How does a protein grip a surface that is oily in one place and charged right beside it? That was the problem posed by a putative thioesterase domain-containing protein from a BD1-7 clade bacterium, where helices bearing leucines and phenylalanines adjoin an acidic loop.

The target: MTNTLIDRLSEFVNENLPLMVNMGVSVESYDSKELVIQAPLSLNHNDKGTGFGGSLYCLCVMDAIGLAFMKCFEHGIDPDLVVGRAEIEYKAPVNSKNIQARSVSPDDKQWDEFFRDYEEFGKAAISLESHIHENGSVAVTFRGRFAIIGER

The starting binder, a nanobody: QVQLQESGGGLVQAGESLRLSCAASGGIVRIRIMGWFRQAPGKEREFVASIMLSFGLPYAMDFVKGRFTISRDNSKNTLYLQMNSLKPEDTAVYYCAAREGRRRSTKEGDYDYWGQGTQVTVSS

Folding the sequences together gives this model.
């Protein structure tokens, strides 16, 4: 199941998200608790040779929404997901040649509420995070509010 | 408006393989999930397998796991069922079905469109 989900998300990104392809984004790993996606610094650097802020945002938001996709897939739902509110903090330069964004799943109780709300009201929302580390410390912190849109 | 046409059925010997196809046409952009059901003589129609078209994510009942594989082509307008190690108990009319809803379902009443069926007969 996990390897199949990685393959399906990767195919979706490659077929439908040309910006992510141009950034060189790939899915590194997924274990039902954490989604890790990555992109090369060589395609995503600023004029100083460190991670370009716009690319770091794109990587983080895609990592977080990707986790929500994975959770929907596990629950048998083909989701229509959007981000409504997002915050990012650039705490330190990112200069690793392979930039990794990590999104750790919130507690299962929050997913239970999310899917219960979707069943009852045809819509739900959840807060998700993504982080990029450099030298063992958090270099970028992303937090977003993601919604599943109901049928119209 | 959505039209589903099965093909690939026939008579085979136990242990052999068969691949069913289902061509979808019409307003297929609204279809989220496609699947296969089967109906043996004197029995109710039963769910076999389904796939989420956008992501190609399959789901199958335990009684066919390891023997049957559901898939779809890159254009997402053709559904396949690869049936290996066929048994006489697999003899049935196989129906292609499609669902506009986003949640996967094993219930025939949740599927919006149906093909006419293709006969699969497995002799011992």
């Amino acid at each position: 199941m996990t390897n199949t989900l990685i393959d399906r998300l990767s195919e979706f990104v490659n077929e439908n998200l040309p910006l992510m392809v141009n950034m060189g984004v790939s899915v590194e790993s997924y274990d039902s608790k954490e989604l890790v996606i990555q992109a090369p610094l060589s395609l995503n650097h600023n004029d100083k040779g460190t991670g370009f802020g716009g690319s770091l945002y794109c990587l983080c938001v895609m990592d977080a929404i990707g986790l929500a996709f994975m959770k929907c897939f596990e629950h048998g739902i083909d989701p229509d997901l959007v981000v409504g509110r997002a915050e990012i903090e650039y705490k330190a330069p990112v200069n690793s040649k392979n930039i990794q964004a990590r999104s750790v799943s919130p507690d299962d109780k929050q997913w239970d509420e999310f899917f219960r709300d979707y069943e009852e009201f045809g819509k739900a929302a959840i807060s998700l995070e993504s982080h990029i580390h450099e030298n063992g410390s958090v270099a970028v912190t992303f937090r977003g509010r993601f919604a599943i849109i109901g049928e119209r | 408006q959505v039209q589903l046409q099965e093909s690939g059925g026939g008579l085979v010997q136990a242990g052999e393989s068969l691949r069913l196809s289902c061509a979808a046409s019409g307003g297929i952009v609204r279809i989220r999930i496609m699947g296969w059901f089967r109906q043996a003589p004197g029995k109710e129609r039963e769910f076999v397998a389904s796939i989420m078209l956008s992501f190609g994510l399959p789901y199958a009942m335990d009684f066919v796991k390891g023997r049957f594989t559901i898939s779809r082509d890159n254009s997402k307008n053709t559904l396949y069922l690869q049936m290996n190690s066929l048994k006489p108990e697999d003899t049935a009319v196989y129906y292609c079905a499609a669902r506009e809803g986003r949640r996967r379902s094993t219930k025939e009443g949740d599927y919006d469109y149906w093909g006419q069926g293709t006969q699969v007969t497995v002799s011992s």

Every structure and binding outcome here came from computation, and none was measured. Residues are numbered sequentially along each chain, not by an antibody scheme. A script chose the replacements, always building on the running best.

## Candidate 1

With Met52→Phe + Arg102→Asn, predicted affinity fell sharply. Met52, in the binder's CDR2 loop, had rested against target Gly76, Ile77 and Asp78. Arg102, in CDR3, had formed salt bridges with target Asp80 and Glu151. The candidate could not be placed reliably, and neither replacement could be blamed alone.

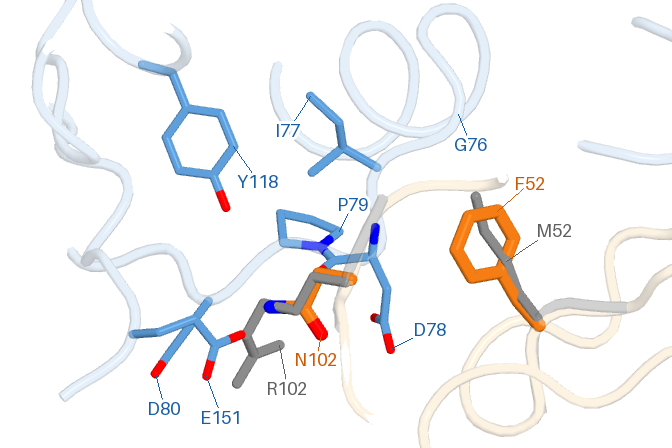
Met52→Phe + Arg102→Asn overlaid on the earlier pose near target Gly76 to Asp80, with old side chains gray, new ones orange and target residues blue. In every panel, a dashed line is a polar contact in that particular model; a bond that most other predictions lack is treated as absent in the text.

## Candidate 2

Leu57→Val + Arg104→Pro was predicted to destabilize the complex severely. Leu57 of CDR2 had touched target Leu5 and Phe73, while Arg104 of CDR3 had hydrogen-bonded to target Gly76, backbone to backbone. Proline lacks an amide hydrogen and restricts the chain, so it may have disrupted that pairing.

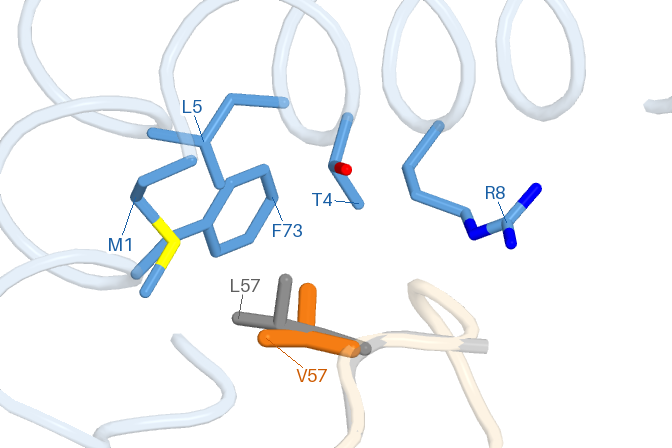
Leu57→Val overlaid on the earlier pose, beside target Leu5, Arg8 and Phe73.

## Candidate 3

For Gly56→Leu, the predicted effect was strongly negative. The backbone of this CDR2 glycine had hydrogen-bonded to target Arg8. Perhaps the loop needed glycine's conformational freedom, or had no room for a side chain.

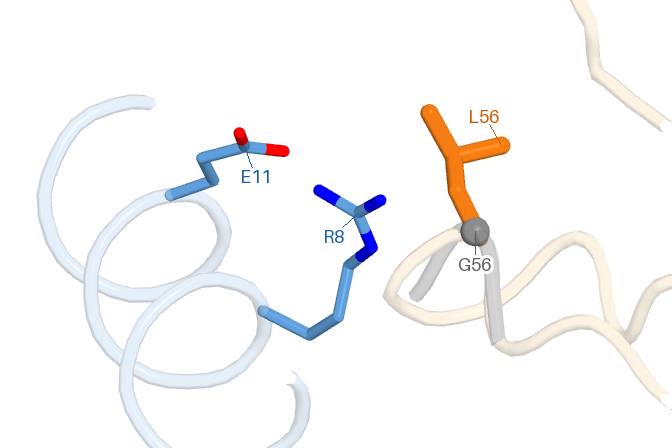
Gly56→Leu overlaid on the earlier pose, near target Arg8 and Glu11.

## Candidate 4

Next came Ser54→Pro + Arg102→Gln, and predicted affinity fell steeply. Ser54 of CDR2 had only grazed target Asp78, whereas binder Arg102 had hydrogen-bonded to that residue's backbone. Either a stiffened CDR2 or an altered CDR3 contact could have been responsible.

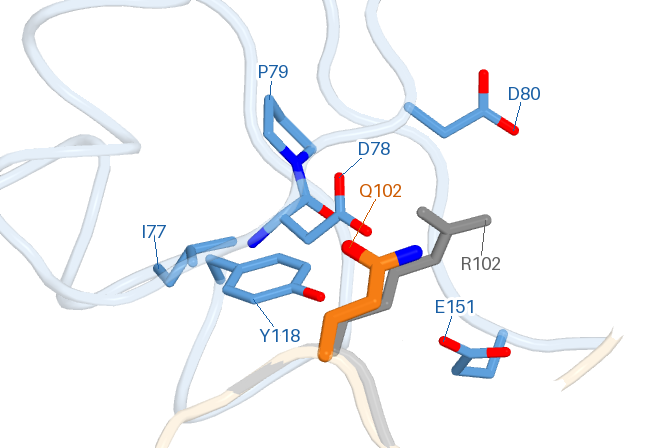
Arg102→Gln overlaid on the earlier pose, among target Asp78, Asp80 and Glu151.

## Candidate 5

Leu57→Asp had a large negative predicted effect. The leucine had nestled against target Leu5 and Phe73. Burying a carboxylate between such nonpolar groups would strip away its water with little compensation, a likely reason for the loss.

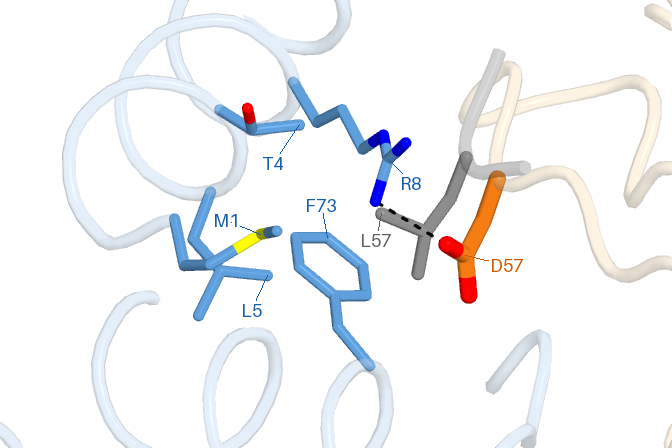
Leu57→Asp beside target Leu5, Arg8 and Phe73.

## Candidate 6

Arg104→Leu was predicted to destabilize the complex greatly. The arginine had lain against target Gly76 and shared a backbone hydrogen bond with it. Leucine could in principle do both, so the contacts did not explain this result.

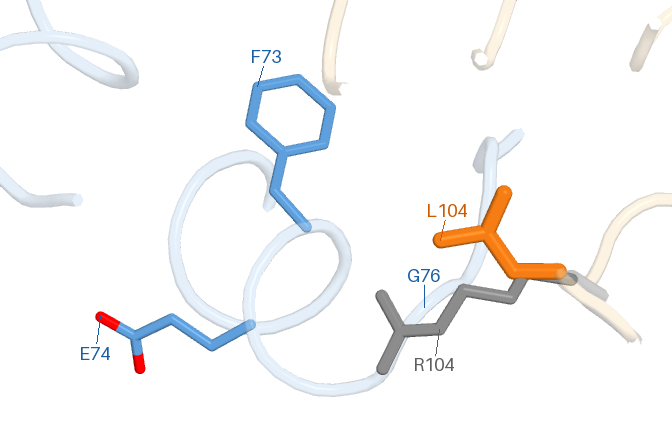
Arg104→Leu overlaid on the earlier pose, near target Phe73, Glu74 and Gly76.

## Candidate 7

After Arg102→Gly, predicted affinity fell a long way. Removing the side chain took away its packing against target Asp78 and Glu151, along with its salt bridges. Glycine offered no substitute and may also have loosened CDR3.

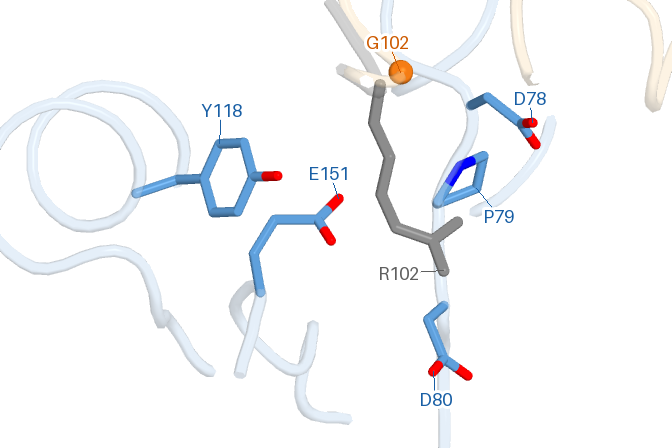
Arg102→Gly overlaid on the earlier pose, facing target Asp78, Asp80 and Glu151.

## Candidate 8

The predicted effect of Met52→Pro was heavily negative. Methionine had stretched along the target loop from Gly76 to Asp78. Proline probably lacked that reach, or distorted CDR2. The starting design was still the running best.

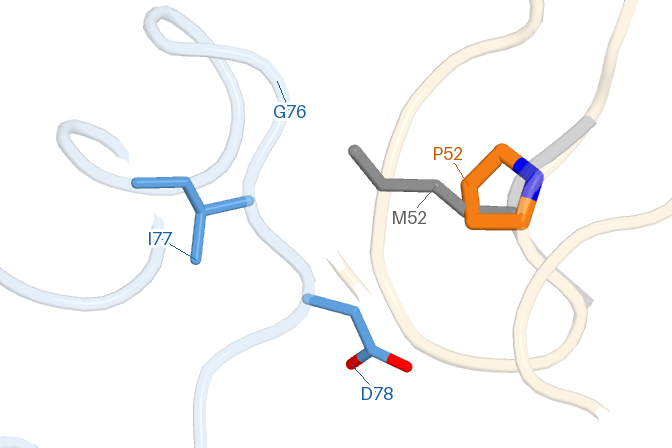
Met52→Pro overlaid on the earlier pose, against target Gly76, Ile77 and Asp78.

## Candidate 9

With Arg102→Asn + Arg103→Ile, predicted affinity rose, and this became the running best. Asn102 gave up arginine's salt bridges but kept the backbone pairing with target Asp78, and added hydrogen bonds to target Tyr118 and the backbone of Glu151. Binder position 103 lost a salt bridge to target Glu119 and a hydrogen bond to the His75 backbone, while its isoleucine lay against target Ile77 and Arg152.

Meanwhile, Arg32 of CDR1 gained salt bridges to target Asp78 and Asp80, apparently taking over as the acidic loop's positive partner. Neither replacement could be credited alone.

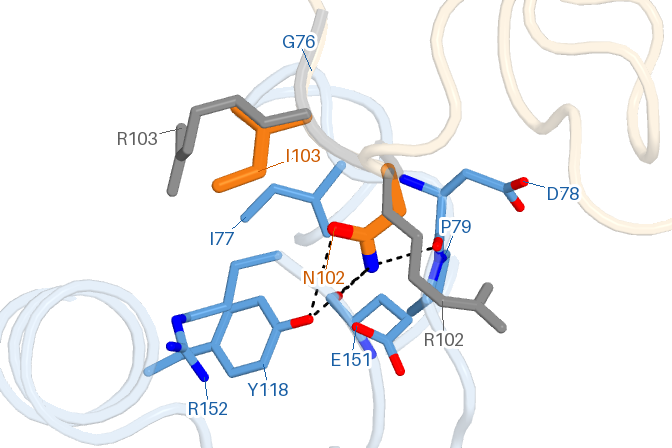
Arg102→Asn + Arg103→Ile among target Ile77, Asp78, Tyr118, Glu151 and Arg152.

## Candidate 10

Leu57→Val + Ile103→Arg was predicted to destabilize the complex substantially. Binder Leu57 had contacted target Leu5, Arg8 and Phe73, and binder Ile103 had contacted target Ile77 and Arg152. Like candidate 1, this design put Asn102 beside Arg103, possibly an unfavorable combination, though each carried another change as well.

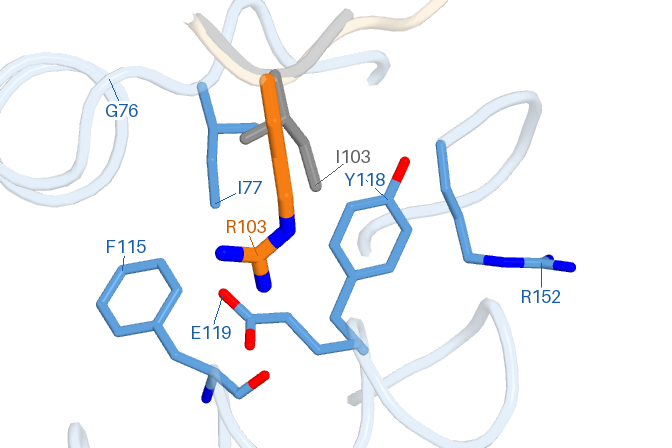
Ile103→Arg overlaid on the earlier pose, near target Ile77, Glu119 and Arg152.

## Candidate 11

Asn102→Leu made predicted affinity fall sharply. Leucine is close to asparagine in size, but its side chain cannot hydrogen-bond to target Tyr118 or the nearby target backbone. The position therefore seemed to need polar groups as well as bulk.

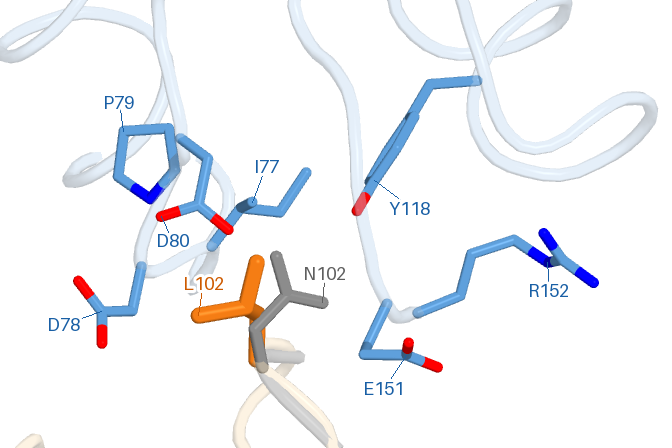
Asn102→Leu overlaid on the earlier pose, among target Asp78, Tyr118 and Glu151.

## Candidate 12

Met52→Phe, now on its own, had a positive predicted effect and was carried forward. The ring kept methionine's contacts with target Gly76, Ile77 and Asp78 and also reached Phe73, plausibly linking the target's loop and helical patch. Nearby, binder Phe55 gained packing against target Arg8 and Leu9 but left Phe69. The same replacement had been part of candidate 1's steep loss, so its surroundings evidently mattered.

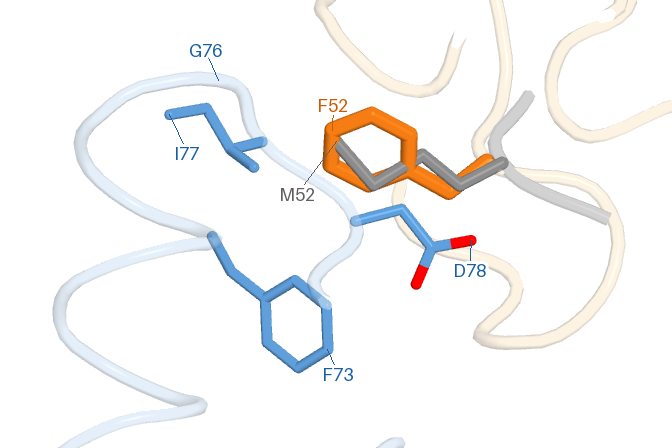
Met52→Phe against target Phe73, Gly76, Ile77 and Asp78.

## Candidate 13

Phe55→Met left predicted affinity essentially unchanged, and the running best kept its phenylalanine. At this CDR2 position, methionine touched the same target residues: Arg8, Leu9, Phe12 and Phe73. Binder Ser54 gained a hydrogen bond to target Asp78, and binder Leu57 reached target Arg8, without net benefit. A flexible nonpolar chain could apparently stand in for the ring.

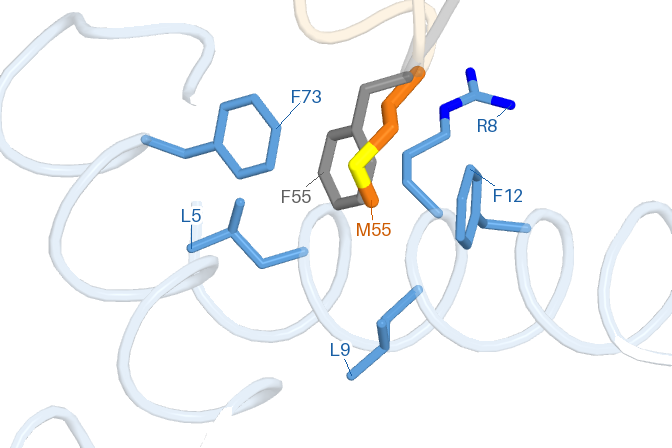
Phe55→Met among target Arg8, Leu9, Phe12 and Phe73.

## Candidate 14

For Phe55→Leu + Ile103→His, the predicted effect was strongly negative. Binder Phe55 had occupied the helical patch, and binder Ile103 had touched target Ile77. Branched leucine may have fitted poorly, or histidine may have been too polar, but no dependable structure emerged to settle it.

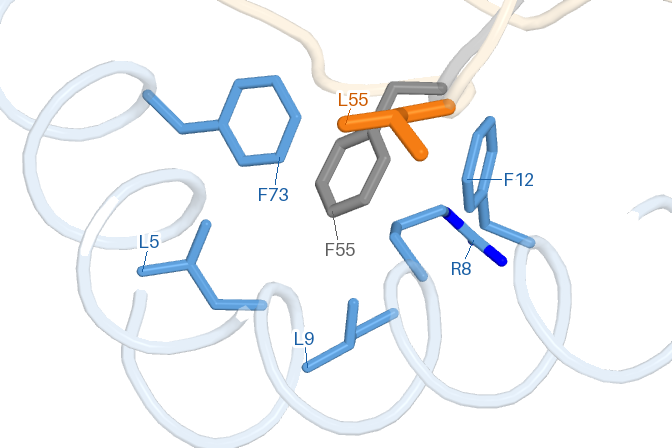
Phe55→Leu overlaid on the earlier pose, near target Leu9, Phe12 and Phe73.

## Candidate 15

Leu57→Val alone was predicted to stabilize the complex, and it joined the running best. Valine retained contact with target Leu5 and Phe73 and added Arg8. Binder Phe55 regained target Phe69, while binder Ile103 slipped off target Ile77. The smaller nonpolar group may have let CDR2 settle more snugly. This suggested that candidates 2 and 10 had suffered from their accompanying replacements or their different backgrounds.

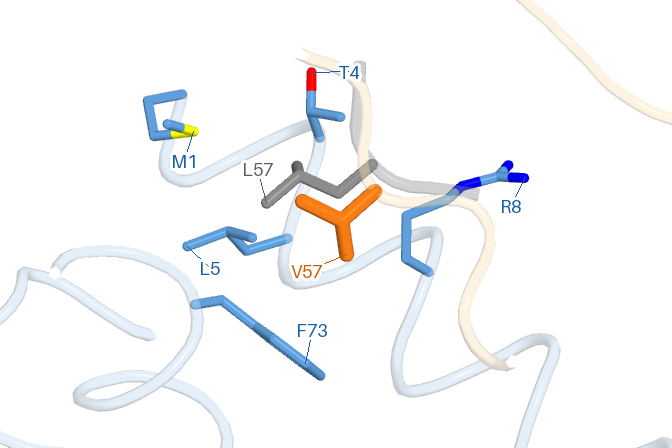
Leu57→Val beside target Leu5, Arg8 and Phe73.

## Candidate 16

With Arg32→His + Phe55→Arg, predicted affinity fell drastically. Histidine, shorter and mostly neutral, was unlikely to preserve the salt bridges to target Asp78 and Asp80. Arginine put a charge where phenylalanine had met target Leu9, Phe12, Phe69 and Phe73. Either change might have sufficed.

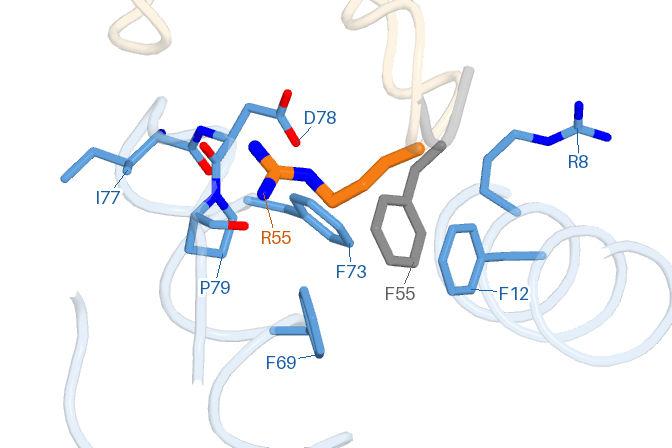
Phe55→Arg overlaid on the earlier pose, near target Phe12, Phe69 and Phe73.

## What the predictions favored

The best design overall was candidate 15, carrying Met52→Phe + Leu57→Val + Arg102→Asn + Arg103→Ile. Its interface was modelled with confidence, and its predicted affinity stood far above the starting design's.

Its sequence: QVQLQESGGGLVQAGESLRLSCAASGGIVRIRIMGWFRQAPGKEREFVASIFLSFGVPYAMDFVKGRFTISRDNSKNTLYLQMNSLKPEDTAVYYCAAREGNIRSTKEGDYDYWGQGTQVTVSS

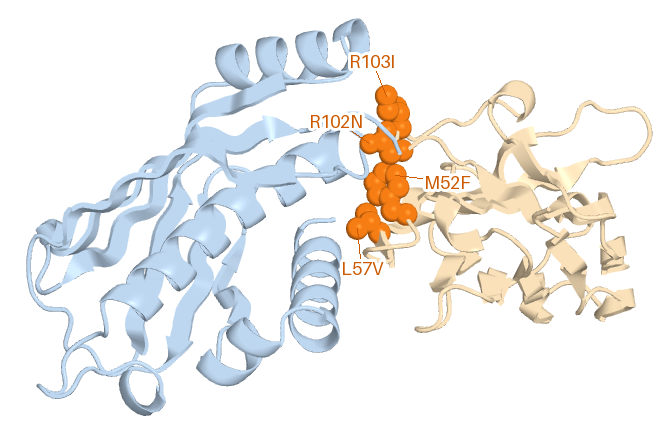
The whole final complex, with the target pale blue, the binder pale orange and the side chains that differ from the start as orange spheres.

Around target Phe73, the predictions favored nonpolar CDR2 side chains: phenylalanine at 52, phenylalanine or methionine at 55, and compact valine at 57, with glycine retained at 56. Along the acidic loop, they favored binder Arg32 opposite target Asp78 and Asp80, and hydrogen-bonding Asn102 together with Ile103, both of which ended up contacting target Tyr118. Binder Asn102 and Arg104 paired their backbones with target Asp78 and Gly76, respectively.

On the binder, the predictions argued against proline at 52, leucine at 56 or 104, aspartate at 57, and glycine or leucine at 102. Charge at 55 looked risky too, though it was tried only in a pair. Overall, they favored a binder that met the helices with well-fitted nonpolar groups and the acidic loop with hydrogen bonds and a well-placed positive charge.